The starting design was an antibody Fv that found no well-defined position when modelled against its target, a BrnT family toxin from Cyanophyceae. All structures and changes in binding were predicted by computation, and none was confirmed by measurement.

Target sequence: MYVYTNNVDVVWDPEKARLNLKKHGVRFSDAETVLFDPNALTREDMDSEGEQRFVTVGMDAGDHILVVVYTYRGEYIRLISARSATKREISSRRLSKRRTGSTGML

Starting design: VH: EVQLVESGGGLVQPGGSLRLSCAASGFTFDEYNMNWVRQAPGKGLEWVSWIDSDGLITYYADSVKGRFTISRDNAKNSLSLQMNSLRDEDTAVYYCAREKDPKVYLGLAVWGQGTTVTVSS VL: DIQMTQSPSSVSASVGDRVTITCRASQGIDDRLAWYQQKPGKAPKFLIYAASTLESGVPSRFSGSGSGTDFTLTISSLQPEDFATYYCLQYDGDVPTFGGGTKVEIK

A model of the two together, with the target as the first chain:
């Protein structure tokens, strides 16, 4: 009997990653590390066609705060876009952490 | 030569709908976050909505949440505001506005001429 | 939301006068404040950002100062084209908010 742990592979379209790097200066390989930030905040959203998508504001492994947009495709997370968070979005992440009971915040 | 031109305003009854458009030219539209700001007759300016440069992230003033939808078509250099369930207090001139800088928020530097929405019984 | 209290609501002045307009934020906003000029029937014109940095093409008689909660816009020698309504905008909070406006009228 195996202990189940929820592993989710992160994938992306290489051309979308190239265009995202050109436009936003953010690599999808860095952006996926945001999904492991325990302090990241995620909201669920819908696109214009009613497909679920998710928006996560969090810190990547290089200490940059990013906004990452993604969706689930079966067992995978597929990245759609990633960019640096605006000051407004950084402030909202800090306020949400306080509302969810994060303690010791500055 | 940076320009924003709003259109789609008009007279509508309470509970009605309108769709505003904003045509952008003279800059790389898909690099900039975009905003709607409104001004009721004889009143001050009120921020309404914001959309990021990819058209994926949106924010709204509490007064319009659930009734208004901001969107953009980067291929057509256009910004839109779908307004549903309109109320008398939505009567205003609506401006589309571009931020000064694509990466650092430093205010709303470029404004269109505005389009007038009148909600009246 | 961060409230912006702008004063005075109006001022009557003559050409050549020094005019001072203030905005007070309900909480500290560092220097994240902009000033706009608006004439009747026209869109707002961007004057100043980061509390004190003049936008390109704005005459040097306009100046901004302040940080934290208290901010001023000064017109050092009022010109005929400066009769307008002036607004501050804070852009530090989740929701950008405008001051109520100050109408500068000819005396």
């Amino acid at each position: 009997m195996y202990v189940y742990t929820n592993n989710v592979d992160v994938v992306w379209d290489p051309e979308k990653a190239r265009l995202n790097l050109k436009k936003h200066g953010v690599r999808f390989s860095d952006a996926e590390t945001v999904l492991f930030d325990p302090n990241a905040l995620t909201r669920e959203d819908m696109d214009s066609e009613g497909e679920q998508r998710f928006v996560t504001v969090g810190m990547d492994a290089g200490d940059h705060i990013l906004v990452v947009v993604y969706t689930y495709r079966g067992e995978y997370i597929r990245l759609i876009s990633a960019r640096s968070a605006t000051k407004r979005e950084i402030s909202s992440r800090r306020l949400s952490k306080r509302r969810t009971g994060s303690t010791g915040m500055l | 030569e940076v320009q924003l031109v709003e259109s789609g305003g008009g007279l509508v009854q309470p509970g009605g709908s309108l769709r505003l458009s904003c045509a952008a030219s003279g800059f790389t539209f898909d690099e900039y976050n975009m905003n709607w700001v409104r001004q009721a007759p004889g009143k001050g300016l009120e921020w309404v909505s914001w959309i990021d440069s990819d058209g994926l992230i949106t924010y709204y003033a509490d007064s319009v949440k659930g009734r208004f939808t901001i969107s953009r078509d980067n291929a057509k250099n256009s910004l839109s505001l779908q307004m549903n369930s309109l109320r008398d207090e939505d009567t205003a001139v609506y401006y589309c506005a571009r931020e000064k800088d694509p990466k650092v928020y430093l205010g709303l530097a470029v404004w269109g001429q505005g389009t007038t929405v009148t909600v009246s019984s | 939301d961060i409230q912006m209290t702008q004063s005075p609501s109006s001022v009557s002045a003559s050409v050549g006068d020094r005019v001072t307009i203030t905005c007070r934020a309900s909480q500290g906003i560092d220097d994240r404040l902009a000033w706009y000029q608006q004439k009747p029937g026209k869109a707002p014109k961007f004057l100043i950002y980061a509390a004190s940095t003049l936008e390109s093409g704005v005459p040097s008689r306009f100046s901004g100062s302040g940080s934290g909660t208290d901010f001023t816009l000064t017109i050092s020698s009022l010109q005929p084209e400066d009769f307008a309504t002036y607004y501050c905008l804070q852009y530090d909070g989740d929701v950008p908010t405008f001051g109520g406006g100050t109408k500068v009228e000819i005396k």

Binder residues are marked heavy or light, and numbering is sequential along each chain.

The first step was light D92F, in CDR-L3, and the variant's predicted affinity fell below that of the start. The edit traded a negative charge for an aromatic ring, but neither design could be placed reliably, so contacts did not explain the result. The start remained the working design.

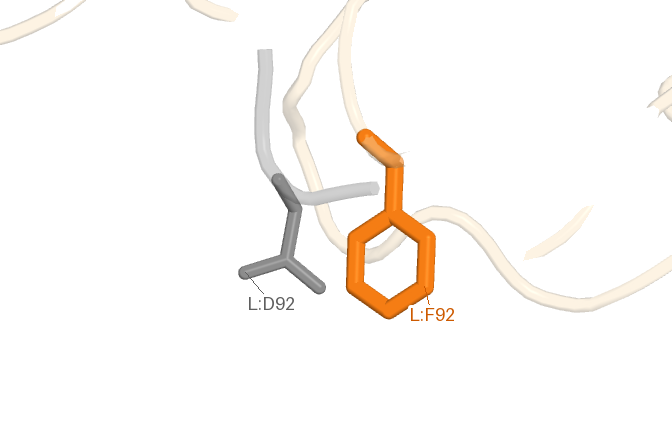
Light D92F, with the old side chain gray and the new one orange; target residues, otherwise blue, are too distant to be drawn. Here and below, any dashes link polar atoms that lie close in one sampled model; the description keeps to bonds found in a majority of the models.

In silico, light R32D in CDR-L1 raised affinity greatly. The Fv now took a defined pose, in which light D32 formed a salt bridge with target K87. Reversing the charge probably turned repulsion from that lysine into attraction. The edit was kept.

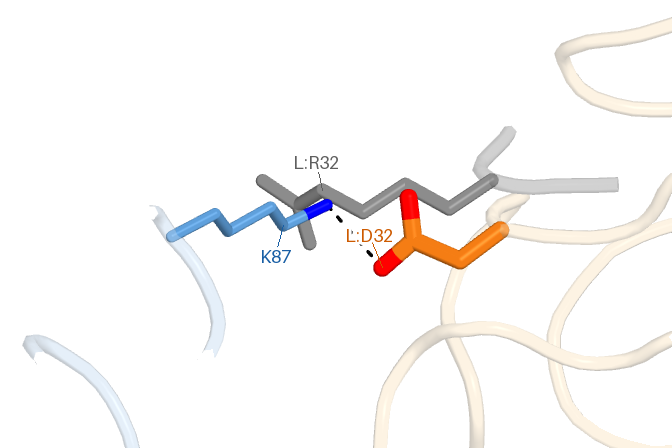
Light R32D with target K87.

Heavy L56K, in CDR-H2, was predicted to be strongly unfavorable. The leucine had rested against target V69 and made a backbone hydrogen bond to target R53; with lysine, the pose became uncertain. A charged group was probably poorly suited to this hydrophobic contact, and leucine was retained.

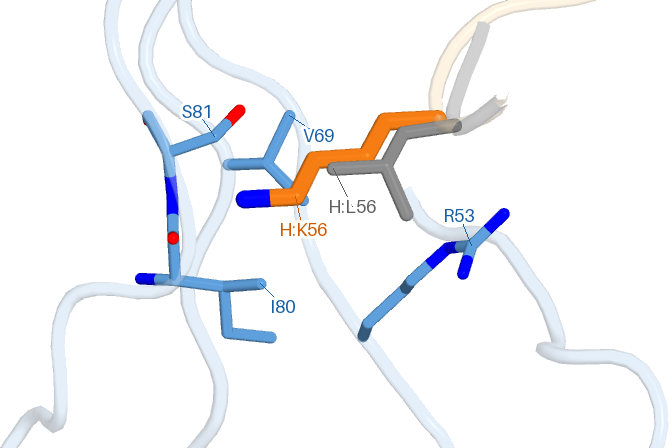
Heavy L56K laid onto the earlier pose, with target R53, V69, I80 and S81.

The heavy I57V variant's computed affinity rose far above that of the working design. Isoleucine had contacted target V55 and V67, whereas valine, one carbon smaller, contacted only V55. Heavy T58 gained a backbone hydrogen bond to target R43 and light D94 settled against target S92, while heavy L56 lost its bond to target R53. The smaller side chain may have let CDR-H2 sit better against the target's strands. The edit joined light R32D in the working design.

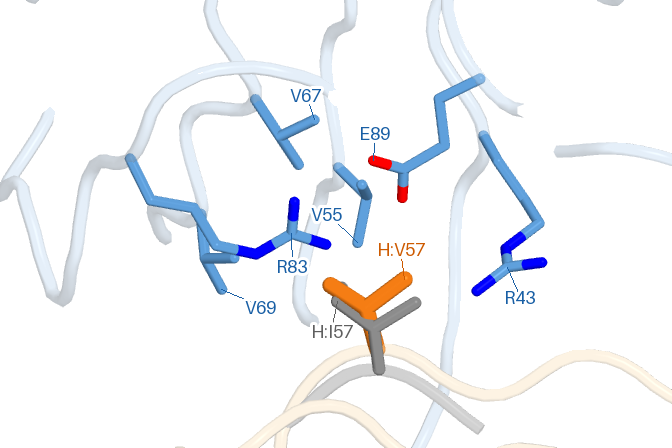
Heavy I57V with target R43, V55, V67, V69, R83 and E89.

In the model, heavy Y59I lowered affinity sharply. This CDR-H2 tyrosine had lain against target R88, E89 and M105 and hydrogen-bonded to E89. Isoleucine only grazed target R88, presumably lacking the reach and the hydroxyl needed here. A new contact between heavy Y105 and target R88 did not make up the loss, and the edit was dropped.

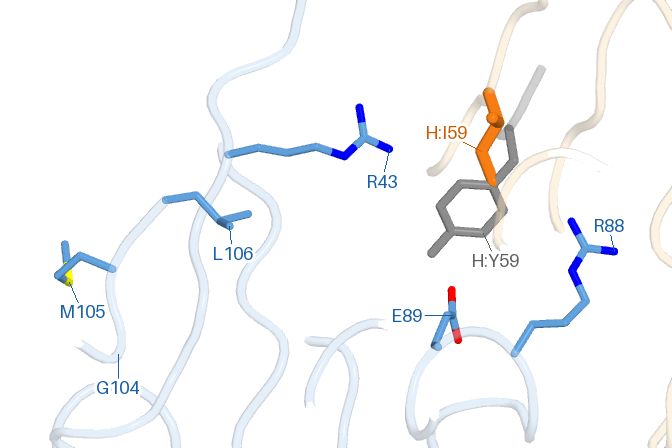
Heavy Y59I with target R43, R88, E89, G104, M105 and L106.

Heavy Y105D, in CDR-H3, was computed to be favorable. The tyrosine had made no lasting contact with the target, while aspartate formed a salt bridge with target R88. The gain probably came from giving this basic helix residue an oppositely charged partner. The edit was carried forward.

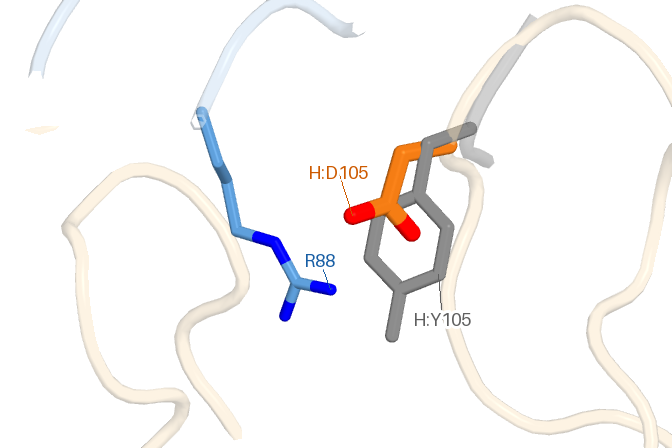
Heavy Y105D with target R88.

The heavy D52S variant's predicted affinity sank far below that of the working design. The CDR-H2 aspartate had pressed against target R83 and formed a salt bridge with it. With serine, the Fv could no longer be placed reliably, suggesting that the charge pair anchored the loop in a way a short, neutral side chain could not. Aspartate stayed.

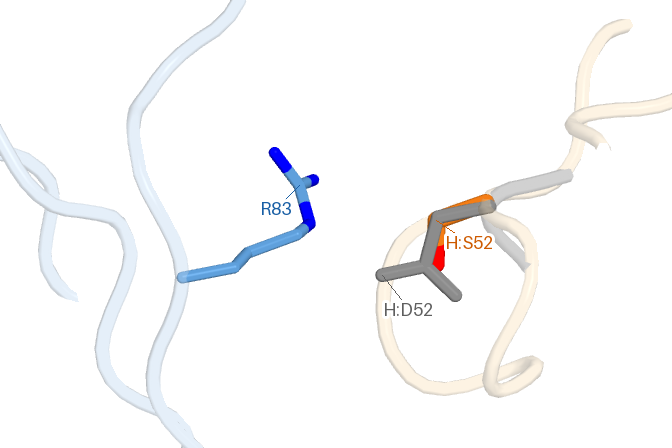
Heavy D52S laid onto the earlier pose, with target R83.

In silico, light D30L in CDR-L1 lowered affinity. A salt bridge with target K87 gave way to a marginal contact, although heavy W50 gained packing against target T86. Leucine resembles aspartate in shape but has no charge, so lost attraction was the likely cause. The edit was not kept.

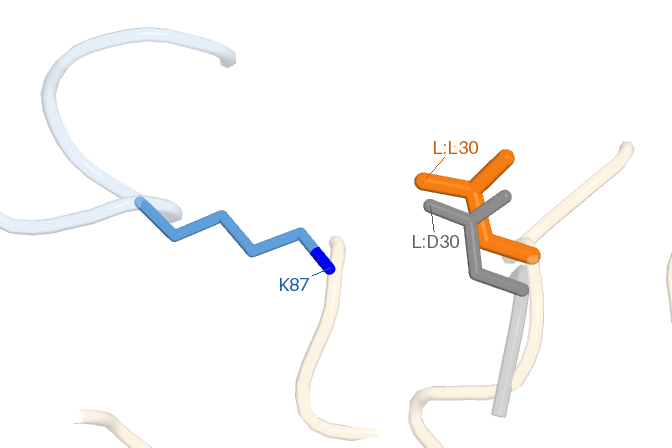
Light D30L with target K87.

Light D94N, in CDR-L3, had essentially no predicted effect. Asparagine preserved the hydrogen bond to target S92, though not the aspartate's packing against target S92 and G104. An amide can bond to a serine hydroxyl much as a carboxylate can, which may explain why the charge was dispensable. The working design was unchanged.

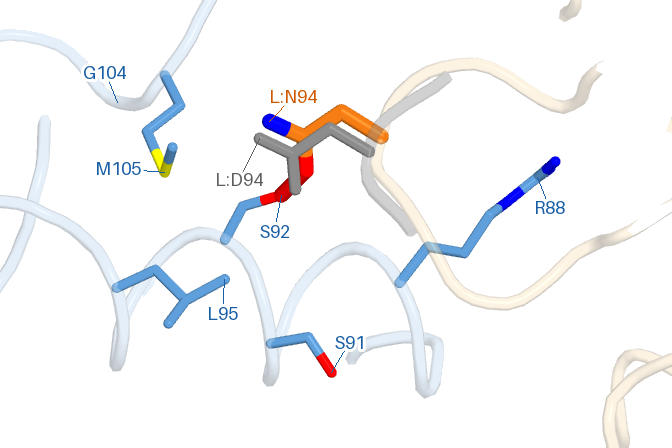
Light D94N with target R88, S91, S92, L95, G104 and M105.

The heavy Y59W variant's modelled affinity fell below that of the working design. By this stage the tyrosine hydrogen-bonded to target E89 and packed against target E89, M105 and L106. Tryptophan merely brushed target R43 and S92, and light P96 lost its contact with target R88. The bulkier ring apparently could not reproduce the tyrosine's fit or hydrogen bond, and the edit was set aside.

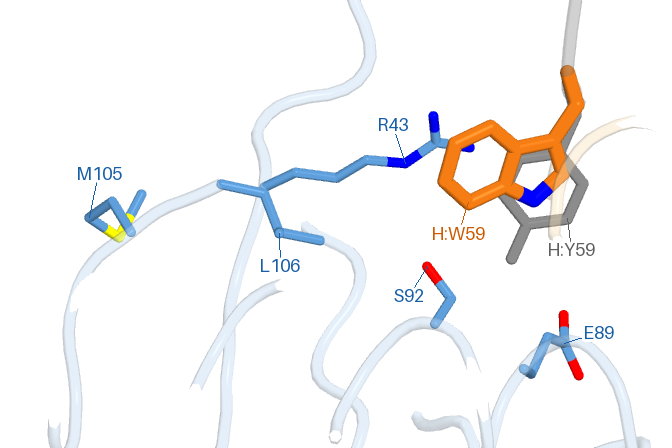
Heavy Y59W with target R43, E89, S92, M105 and L106.

In the model, light Y91I in CDR-L3 left affinity about the same. Both tyrosine and isoleucine made only glancing contact with target R88, so the exchange probably mattered little to the interface. The working design kept tyrosine.

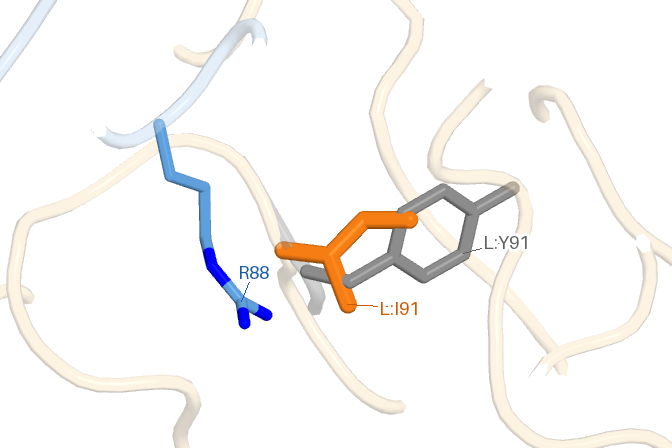
Light Y91I with target R88.

Heavy V57W was predicted to be highly unfavorable. Valine had sat against target V55, and tryptophan left the Fv without a settled pose. Together with the advantage of valine over isoleucine, this suggested a tight hydrophobic site with room for only a small side chain. Valine was retained.

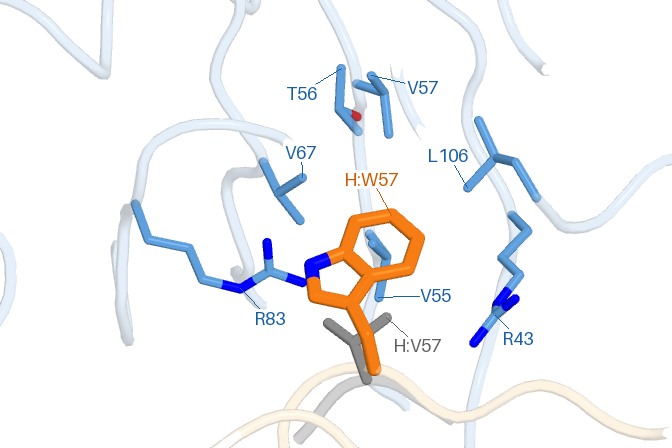
Heavy V57W laid onto the earlier pose, with target residues including R43, V55, V67 and R83.

The heavy D54T variant's computed affinity dropped far below that of the working design. This CDR-H2 aspartate had formed a salt bridge with target K23 and had both packed against and hydrogen-bonded to target H24. No reliable pose emerged with threonine, whose neutral hydroxyl probably could not serve both partners. The edit was rejected.

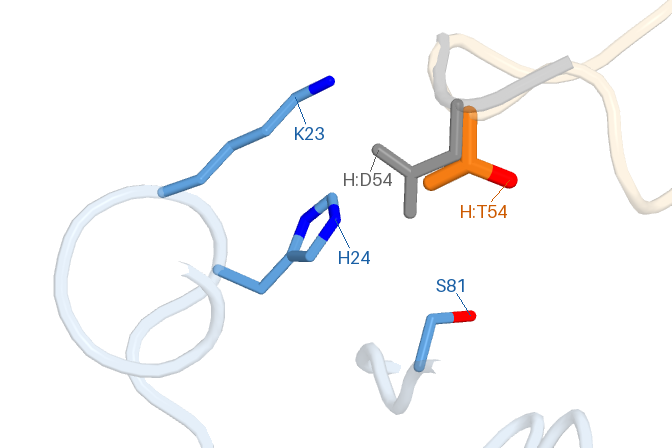
Heavy D54T laid onto the earlier pose, with target K23, H24 and S81.

In silico, heavy Y59V reduced affinity greatly. The tyrosine's contacts with target E89, M105 and L106 disappeared, valine made no stable replacements, and the pose shifted. Valine was probably too short to span the gap and offered no side-chain hydrogen bond. Tyrosine stayed in place.

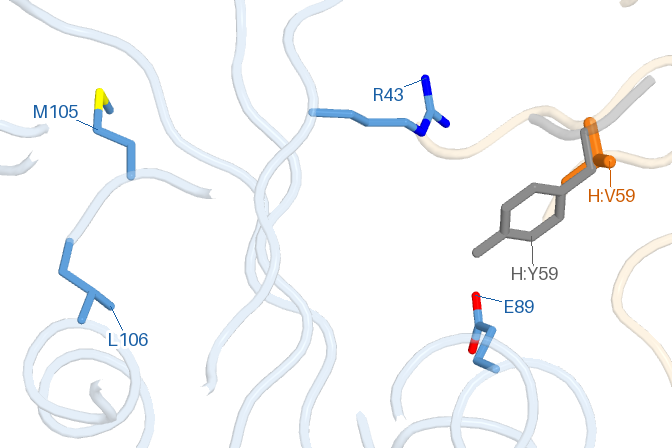
Heavy Y59V with target R43, E89, M105 and L106.

Heavy Y59N was computed to be strongly unfavorable. Asparagine held none of the tyrosine's contacts. Heavy E99 gained a salt bridge with target R88, but light D92 lost one with target K87, and light P96 lost its packing against target R88. Polarity without the ring's length and surface appeared insufficient, and the edit was discarded.

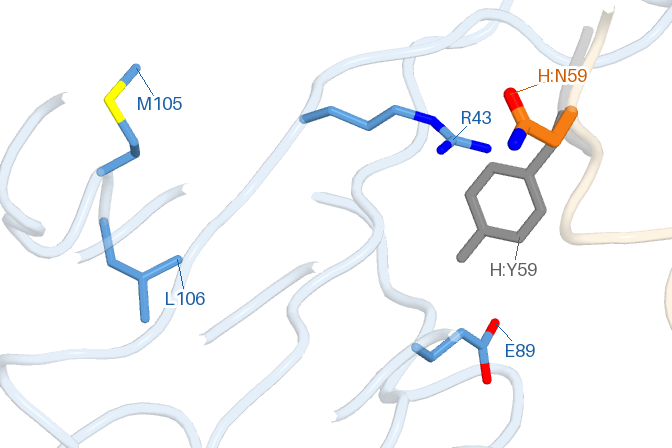
Heavy Y59N with target R43, E89, M105 and L106.

The best design of the series combined light R32D, heavy I57V and heavy Y105D. It was predicted to bind far better than the start, with a confidently modelled interface.

Final design: VH: EVQLVESGGGLVQPGGSLRLSCAASGFTFDEYNMNWVRQAPGKGLEWVSWIDSDGLVTYYADSVKGRFTISRDNAKNSLSLQMNSLRDEDTAVYYCAREKDPKVDLGLAVWGQGTTVTVSS VL: DIQMTQSPSSVSASVGDRVTITCRASQGIDDDLAWYQQKPGKAPKFLIYAASTLESGVPSRFSGSGSGTDFTLTISSLQPEDFATYYCLQYDGDVPTFGGGTKVEIK

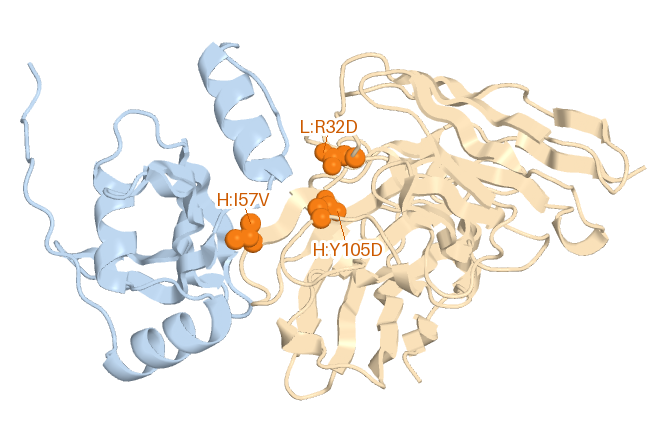
The whole final complex, with the target pale blue, the binder pale orange and the side chains that differ from the start as orange spheres.

Overall, the predictions favored acidic side chains facing the target's basic residues. Heavy D52 paired with target R83, heavy D54 with target K23 and H24, and heavy D105 with target R88, while light D30, D32 and D92 all engaged target K87. At each of these binder positions, aspartate outranked the neutral or positive alternative examined.

They also favored closely fitted packing in CDR-H2: hydrophobic heavy L56 against target V69, small heavy V57 against target V55, and heavy Y59, which combined a hydrogen bond to target E89 with contacts to target M105 and L106. Light Y91 and D94 were more permissive, accepting isoleucine and asparagine respectively. The predictions argued against removing the salt-bridging aspartates, placing positive charge at light 32 or heavy 56, adding bulk at heavy 57, or exchanging heavy Y59 for an aliphatic, small polar or larger aromatic residue.